The surface that the nanobody covered was a stretch of β-strands and neighbouring loops on the WGR domain of a Campylobacter protein. It mixed aromatic and aliphatic side chains with polar and charged ones. All structures and binding effects described here were inferred by computation, and none was observed experimentally.

Target sequence: MSFIILHKTMQNHHIRYYSLELSATLFGEFIVKRTYGNVRFKSFTGQKINSFTNYKEAKQFFETMKNKKIRRGYNLPNHNI

Starting nanobody (VHH): QVQLVESGGGLVQAGGSLRLSCAASGSISRLNIMGWYRQAPGKQRELVAAILNDVAAYYADSVKGRFTISRDNAKNTVYLQMNSLKPGDTAVYYCNLDEWTFSGRTDYWGQGTQVTVSS

Predicted structure:
């Protein structure tokens, strides 16, 4: 299963994060969960959950969303997680 | 359950340095933010610095360039290096852990460590 945290330092020096988690349910479904917010605040701004019946589709969605955020200036962590 | 234990506070003269440590016990989710808050007498608790994992750090304007937050993920320990201390930095410093799990979001606090900066 896959997990990554992306981050971006904004012009006002605030840091936003965008995490992606690919996991399997006990019922054989695959879930991509995206959680995002600002490091300064106690609450995340939002969360999105997408379900898939097949791992390949879930993984493709995961990579697509990750790459979209990277193209928008989000950075990978400096070390493996 | 997670417990946070702060250490490293004390009395120091203005211009001096201190290093705070906060060790987290127990299992922590992969999405978490650790940080330091401070509260001076008669004032509200304020965020000083926060770190997303060990790579992305936020600092309050009043401490930028003087304080550095860092984290050792292997020990689940966060550090605050405080340089060029001023009397205005005098406060109780609290460690904070904010994490997300399947059951929701959980917020943990240490009991605090006193930092006193004499003129």
């Amino acid at each position: 299963m896959s997990f990554i945290i992306l981050h971006k330092t904004m012009q006002n020096h605030h840091i936003r994060y965008y995490s992606l988690e690919l996991s399997a349910t006990l019922f054989g479904e695959f879930i991509v969960k995206r959680t995002y917010g600002n490091v300064r605040f106690k609450s995340f701004t939002g969360q999105k959950i997408n379900s898939f019946t097949n791992y390949k589709e879930a993984k493709q969605f995961f990579e697509t969303m990750k790459n979209k955020k990277i193209r928008r200036g989000y950075n990978l962590p400096n070390h493996n997680i | 359950q997670v417990q946070l234990v702060e250490s490293g506070g004390g009395l120091v003269q203005a211009g001096g340095s201190l290093r705070l440590s906060c060790a987290a016990s127990g299992s922590i989710s992969r999405l978490n933010i650790m940080g330091w808050y401070r509260q001076a007498p008669g004032k509200q608790r304020e965020l000083v610095a926060a770190i997303l994992n060990d790579v992305a750090a936020y600092y309050a304007d009043s401490v930028k360039g003087r304080f550095t937050i860092s984290r050792d993920n292997a020990k689940n320990t966060v550090y605050l290096q405080m340089n060029s201390l001023k009397p205005g930095d005098t406060a109780v410093y609290y460690c904070n852990l904010d994490e997300w799990t399947f059951s929701g979001r959980t917020d943990y606090w240490g009991q605090g460590t006193q930092v006193t900066v004499s003129s």

Residues were numbered sequentially along each chain, without an antibody numbering scheme. Replacements were always in the binder, and each design was compared with its parent sequence, the best found up to that point.

The first design carried Y58H in CDR2. The starting nanobody had no reliable binding pose, so Y58 had no assignable partners. The replacement was predicted to be tolerated, with about the same result as the parent sequence, which was kept. With the pose still unresolved, little could be learned about the smaller, more polar ring.

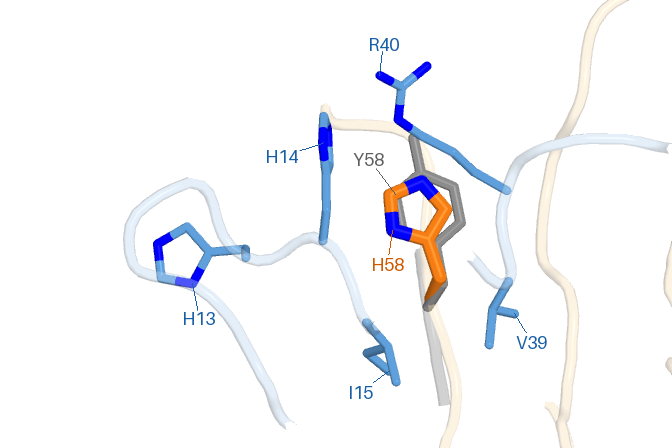
Y58H near target H13, H14, I15, V39 and R40, with the old side chain gray, the new one orange and target residues blue. Only one of the repeated predictions is pictured each time, with dashes for its possible hydrogen bonds; a bond that most other predictions lack is treated as absent in the text.

A50W in CDR2 was paired with R105E in CDR3, and neither original residue had known contacts. This design was a poorer predicted binder and was dropped. It also lacked a dependable pose, so neither the added bulk nor the charge reversal could be singled out.

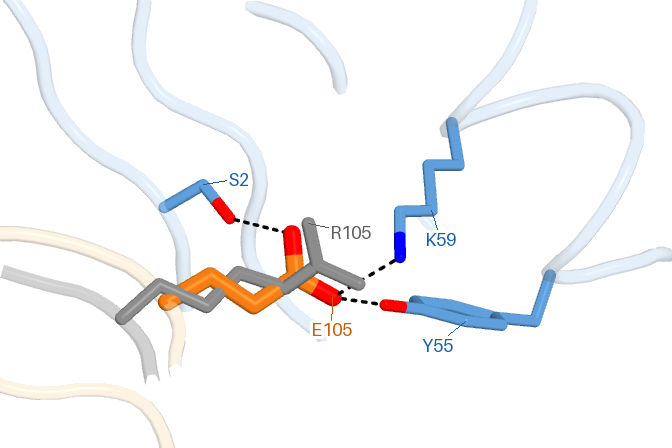
R105E with target S2, Y55 and K59, the old binder laid onto the new pose.

N53V in CDR2 and R105Y in CDR3 started from the same uncertain placement. The modelled interface improved, and the pair entered the parent sequence. A defined pose emerged, with V53 against target I81. Y105 lay along target K42, S43 and F44 and hydrogen-bonded to K42, including its backbone. Valine plausibly suited a hydrophobic neighbour, and tyrosine removed a positive charge beside a lysine, though their contributions could not be separated.

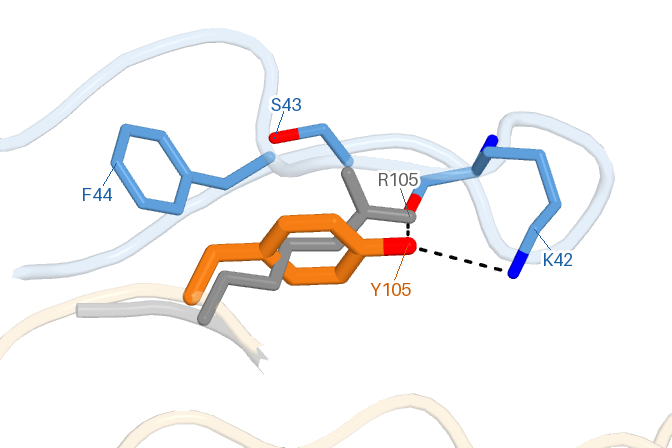
R105Y beside target K42, S43 and F44.

D98R altered a CDR3 aspartate that rested against target K42 and formed a salt bridge with it. The replacement was predicted to be severely damaging and was discarded. The binder could no longer be placed reliably, probably because a longer, positive side chain had turned attraction to the lysine into repulsion.

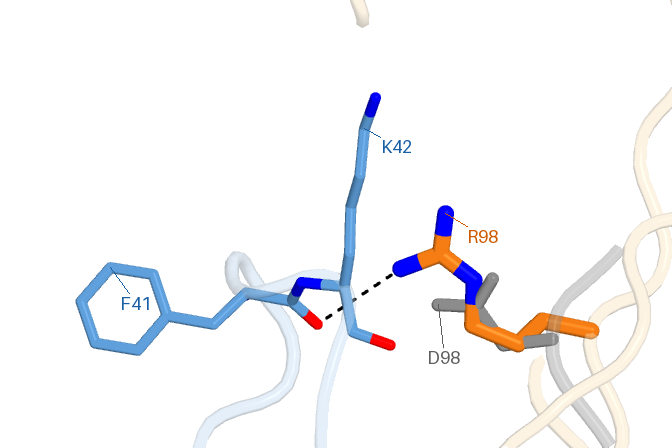
D98R beside target F41 and K42.

L31A shortened a CDR1 leucine lying on target I5, S19 and T35, while D107Y replaced another CDR3 salt-bridge partner of K42. Together they were expected to reduce affinity sharply, and neither was kept. No credible pose remained. Lost hydrophobic packing, lost charge pairing or both could have been responsible.

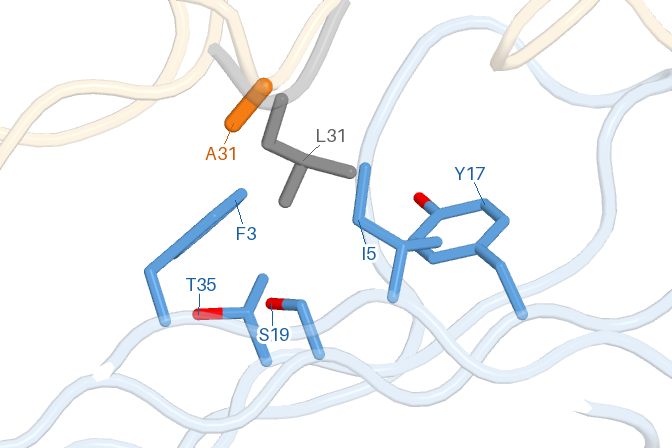
L31A with target F3, I5, Y17, S19 and T35, the variant laid onto the earlier design's pose.

Two CDR2 replacements followed, V55I and Y58F. The valine had touched target I81, and the tyrosine target H14 and R40. This design was a better predicted binder and became the parent sequence. I55 reached target I5, H7 and P77 as well as I81, while F58 kept the tyrosine's partners and added H13. An extra carbon at 55 may have filled out a largely nonpolar patch, and the hydroxyl at 58 appeared dispensable, but the gain belonged to the pair.

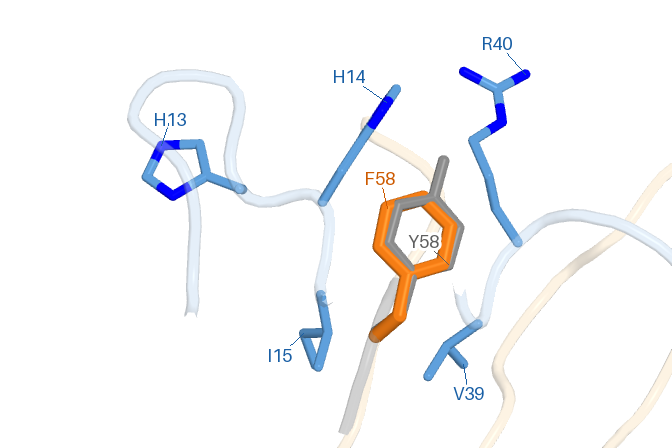
Y58F among target H13, H14, I15, V39 and R40.

D107M changed only the aspartate at 107, which both leaned on target K42 and paired with its charge. The modelled interface deteriorated, and the aspartate stayed. Methionine still touched the lysine, binder Y37 now did so too, and Y105 gained a hydrogen bond to its backbone. These contacts apparently could not make up for the salt bridge.

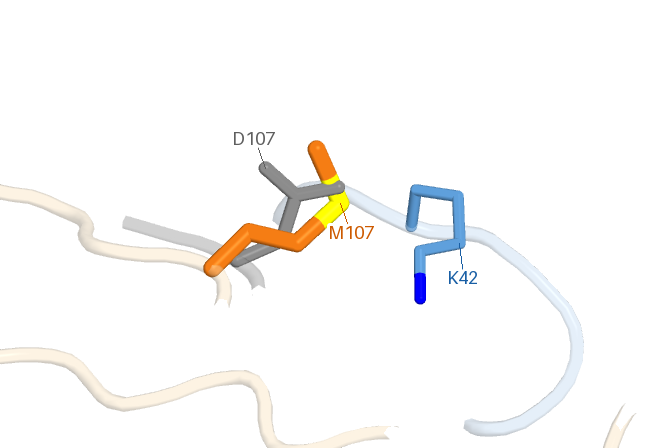
D107M beside target K42.

I33K replaced a CDR1 isoleucine resting on target Y17 and V39, and N96H replaced a CDR3 asparagine hydrogen-bonded to K42. The combination was predicted to diminish binding and was set aside. K33 of the binder hydrogen-bonded to the backbone of target V39 and F41, while H96 merely lay against K42. Despite some new contacts elsewhere, both I33 and L31 no longer provided packing on Y17, and D98 lost its salt bridge. The new polar bonds seemed a poor exchange for those interactions.

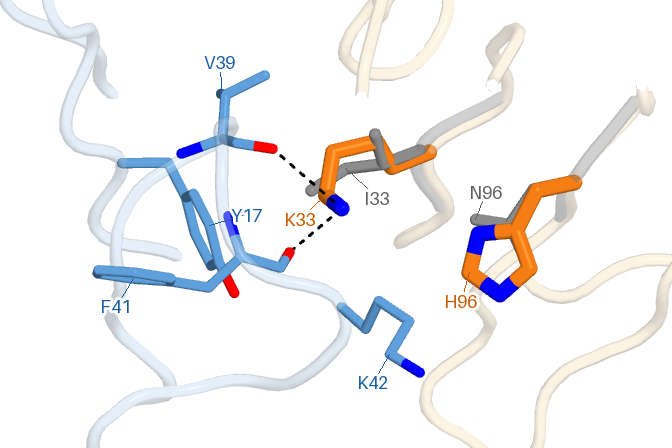
I33K and N96H with target Y17, V39, F41 and K42.

N96I removed the asparagine's hydrogen bond to target K42 with no accompanying replacement. It was predicted to be tolerated, without a clear gain, so the parent sequence stood. I96 found no consistent partner, binder W109 came against K42, and I33 lost contact with target Y17. The neutral hydrogen bond therefore seemed less important than the salt bridges to the same lysine.

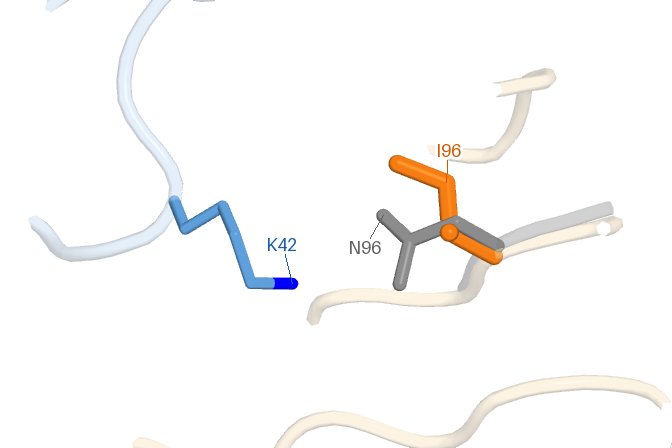
N96I beside target K42.

T101G removed a CDR3 side chain that had no persistent contact with the target. The replacement was expected to enhance affinity and was carried forward. Glycine only grazed target K33, but Y105 gained a hydrogen bond to the backbone of target S43. Because glycine permits backbone angles that threonine disfavors, the benefit may have come from letting the loop settle differently.

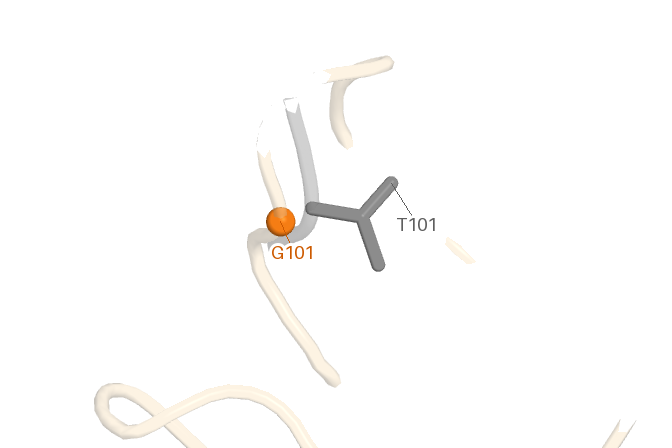
T101G, with no target residue close enough to be drawn.

V53G and F58Y were made together in CDR2, where the valine now only brushed target I5 and the phenylalanine lay on H14 and R40. The design was a much poorer predicted binder and was abandoned. G53 just reached target I81, and Y58 kept the ring's partners. However, I55 lost target I5, while Y105 lost F44 and shifted its hydrogen bonding from S43 to K42. A looser CDR2 might have disturbed the fit, although the restored hydroxyl could also have contributed.

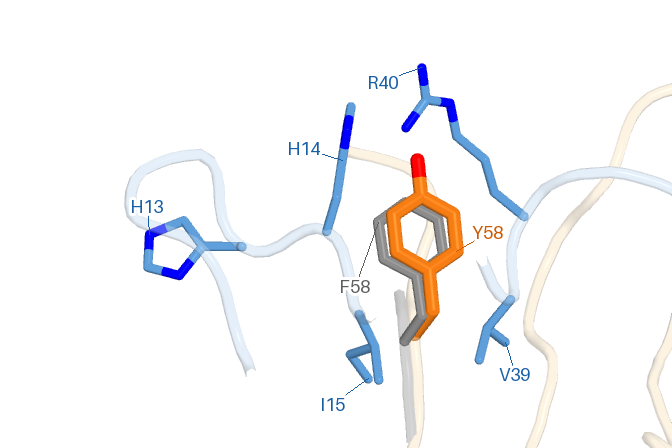
F58Y among target H13, H14, I15, V39 and R40.

L52F enlarged a CDR2 leucine that sat against target Y17. It was predicted to be highly damaging, and leucine was retained. The model no longer gave a trustworthy pose. Both side chains were hydrophobic, so the likely difficulty was shape, with a rigid ring too large for the space beside the strands.

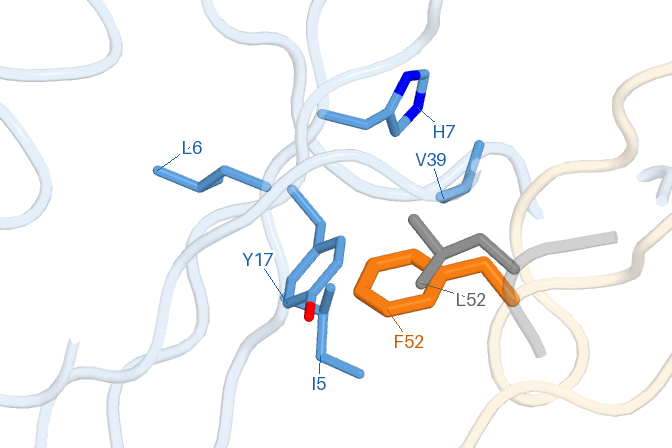
L52F with target I5, L6, H7, Y17 and V39.

The next design combined S29A in CDR1 with W100Y and T106S in CDR3. Only W100 had lasting contacts, with target Y17, T35, S43 and F44. The set was predicted to be advantageous, and all three joined the parent sequence. Y100 gave up T35, stayed on S43 and F44, and hydrogen-bonded to Y17, while A29 and S106 remained without regular partners. A smaller ring with a well-placed hydroxyl was a plausible explanation, though indirect effects of the other two could not be excluded.

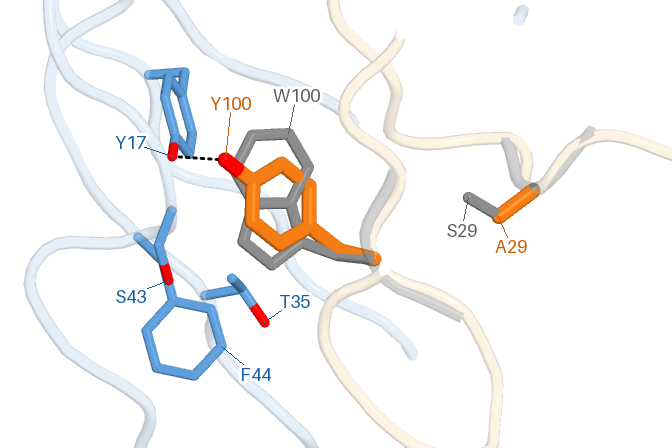
W100Y and S29A, with target Y17, T35, S43 and F44.

L31I changed the branching of the leucine that covered target I5, Y17, S19 and T35, and D107Q neutralized a salt-bridge partner of K42. The modelled interface deteriorated markedly, and both were rejected. I31 touched only target F3 and S19, Q107 scarcely reached K42, and I55 slipped off I5 and I81. Branching nearer the backbone may have spoiled the fit at 31, compounding the loss of charge already predicted to be costly at 107.

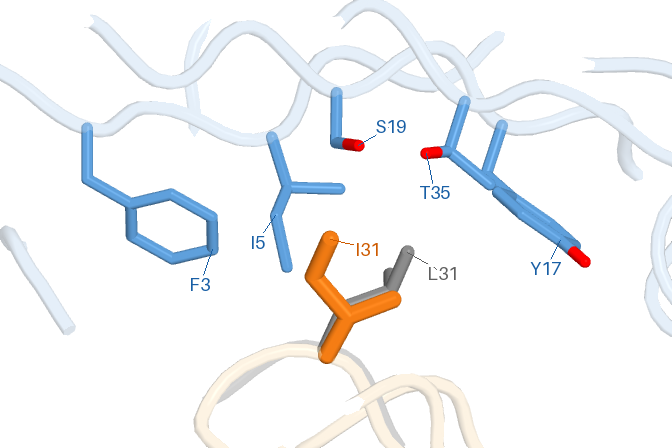
L31I with target F3, I5, Y17, S19 and T35.

R30V replaced a CDR1 arginine that lay on target F3 and formed a salt bridge with E21. Alongside it, Y100R replaced the tyrosine contacting target Y17, S43 and F44. The pair was predicted to diminish binding greatly and was not adopted. V30 kept F3 but could not pair with E21, and L52 moved from target I5 to V39. R100 preserved the tyrosine's contacts and added hydrogen bonds to the backbone of F41 and S43. These may have been outweighed by the missing salt bridge or by placing a positive charge near K42.

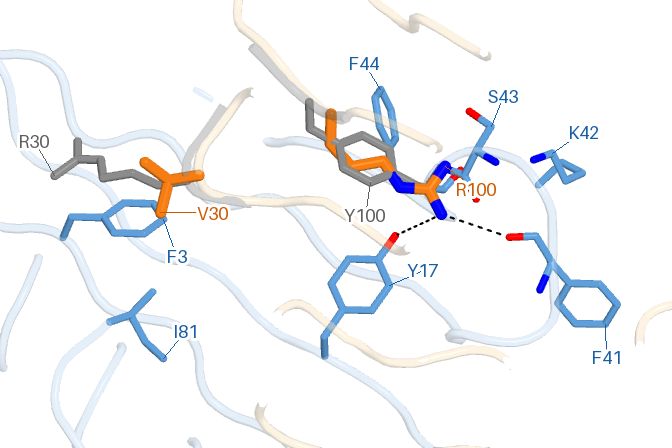
Y100R and R30V with target F3, Y17, F41, K42, S43, F44 and I81.

L31W put a large ring in place of the leucine on target I5, Y17, S19 and T35, while D98E lengthened an aspartate paired with K42. This design was expected to reduce affinity substantially and was dropped. W31 retained only Y17. E98 touched K42 and hydrogen-bonded to the S43 backbone, but formed no salt bridge. R30 also lost its pairing with target E21, and I55 left I81. Extra size at either position may have pushed the binder out of register.

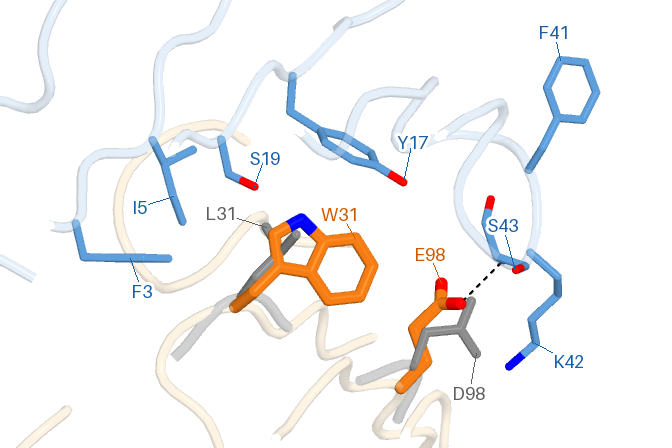
L31W and D98E with target F3, I5, Y17, S19, F41, K42 and S43.

R30K was combined with L52F, changing the arginine on target F3 and E21 and the leucine now resting on I5 and Y17. The result was a far poorer predicted binder, and the parent sequence was unchanged. No reliable pose was found. Since L52F alone had done the same earlier, this revealed little about lysine at 30.

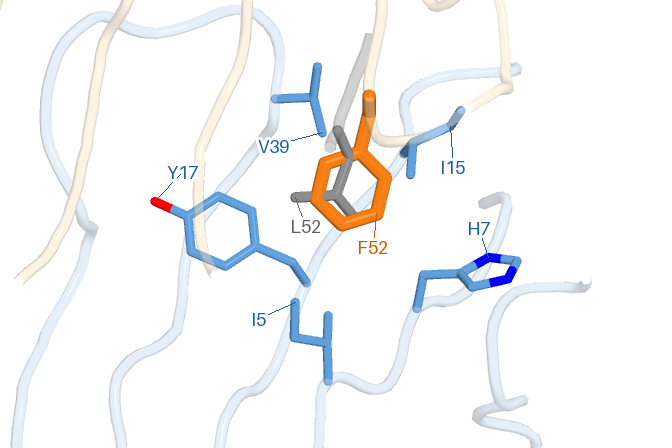
L52F with target I5, H7, I15, Y17 and V39.

The best design overall carried S29A, N53V, V55I, Y58F, W100Y, T101G, R105Y and T106S. It was a far better predicted binder than the starting nanobody and had a confidently modelled interface.

Final sequence: QVQLVESGGGLVQAGGSLRLSCAASGSIARLNIMGWYRQAPGKQRELVAAILVDIAAFYADSVKGRFTISRDNAKNTVYLQMNSLKPGDTAVYYCNLDEYGFSGYSDYWGQGTQVTVSS

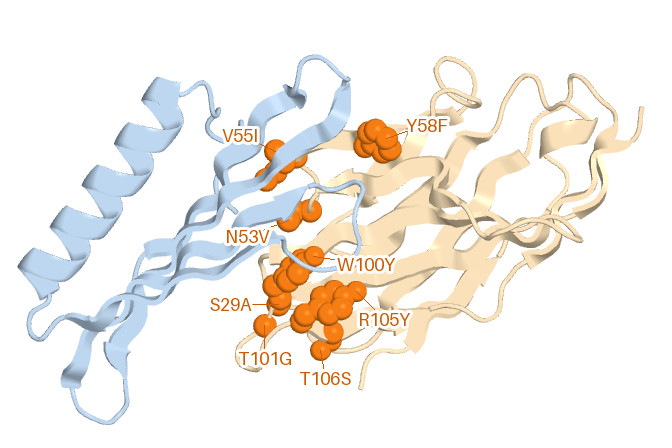
The whole final complex, with the target pale blue, the binder pale orange and side chains that differ from the start as orange spheres.

Against this target, the predictions favored closely fitted aliphatic side chains over the strands. Binder L31, I33 and L52 gathered around target Y17, with both leucines also on I5, while V53 and I55 covered the area around I81. Aromatic rings suited the flanks, with F58 against target H13, H14 and R40, and Y100 and Y105 along the S43 loop, where Y100 also hydrogen-bonded to Y17. The favored charges were aspartates at 98 and 107 for target K42 and arginine at 30 for E21. Glycine was preferred to threonine at 101, whereas N96 appeared replaceable.

The predictions argued most directly against a positive charge at 98, loss of the acid at 107 and phenylalanine at 52. Every design that altered L31 also fared much worse, though each carried a second replacement. Added hydrogen bonds did not rescue designs that gave up fitted packing or a salt bridge.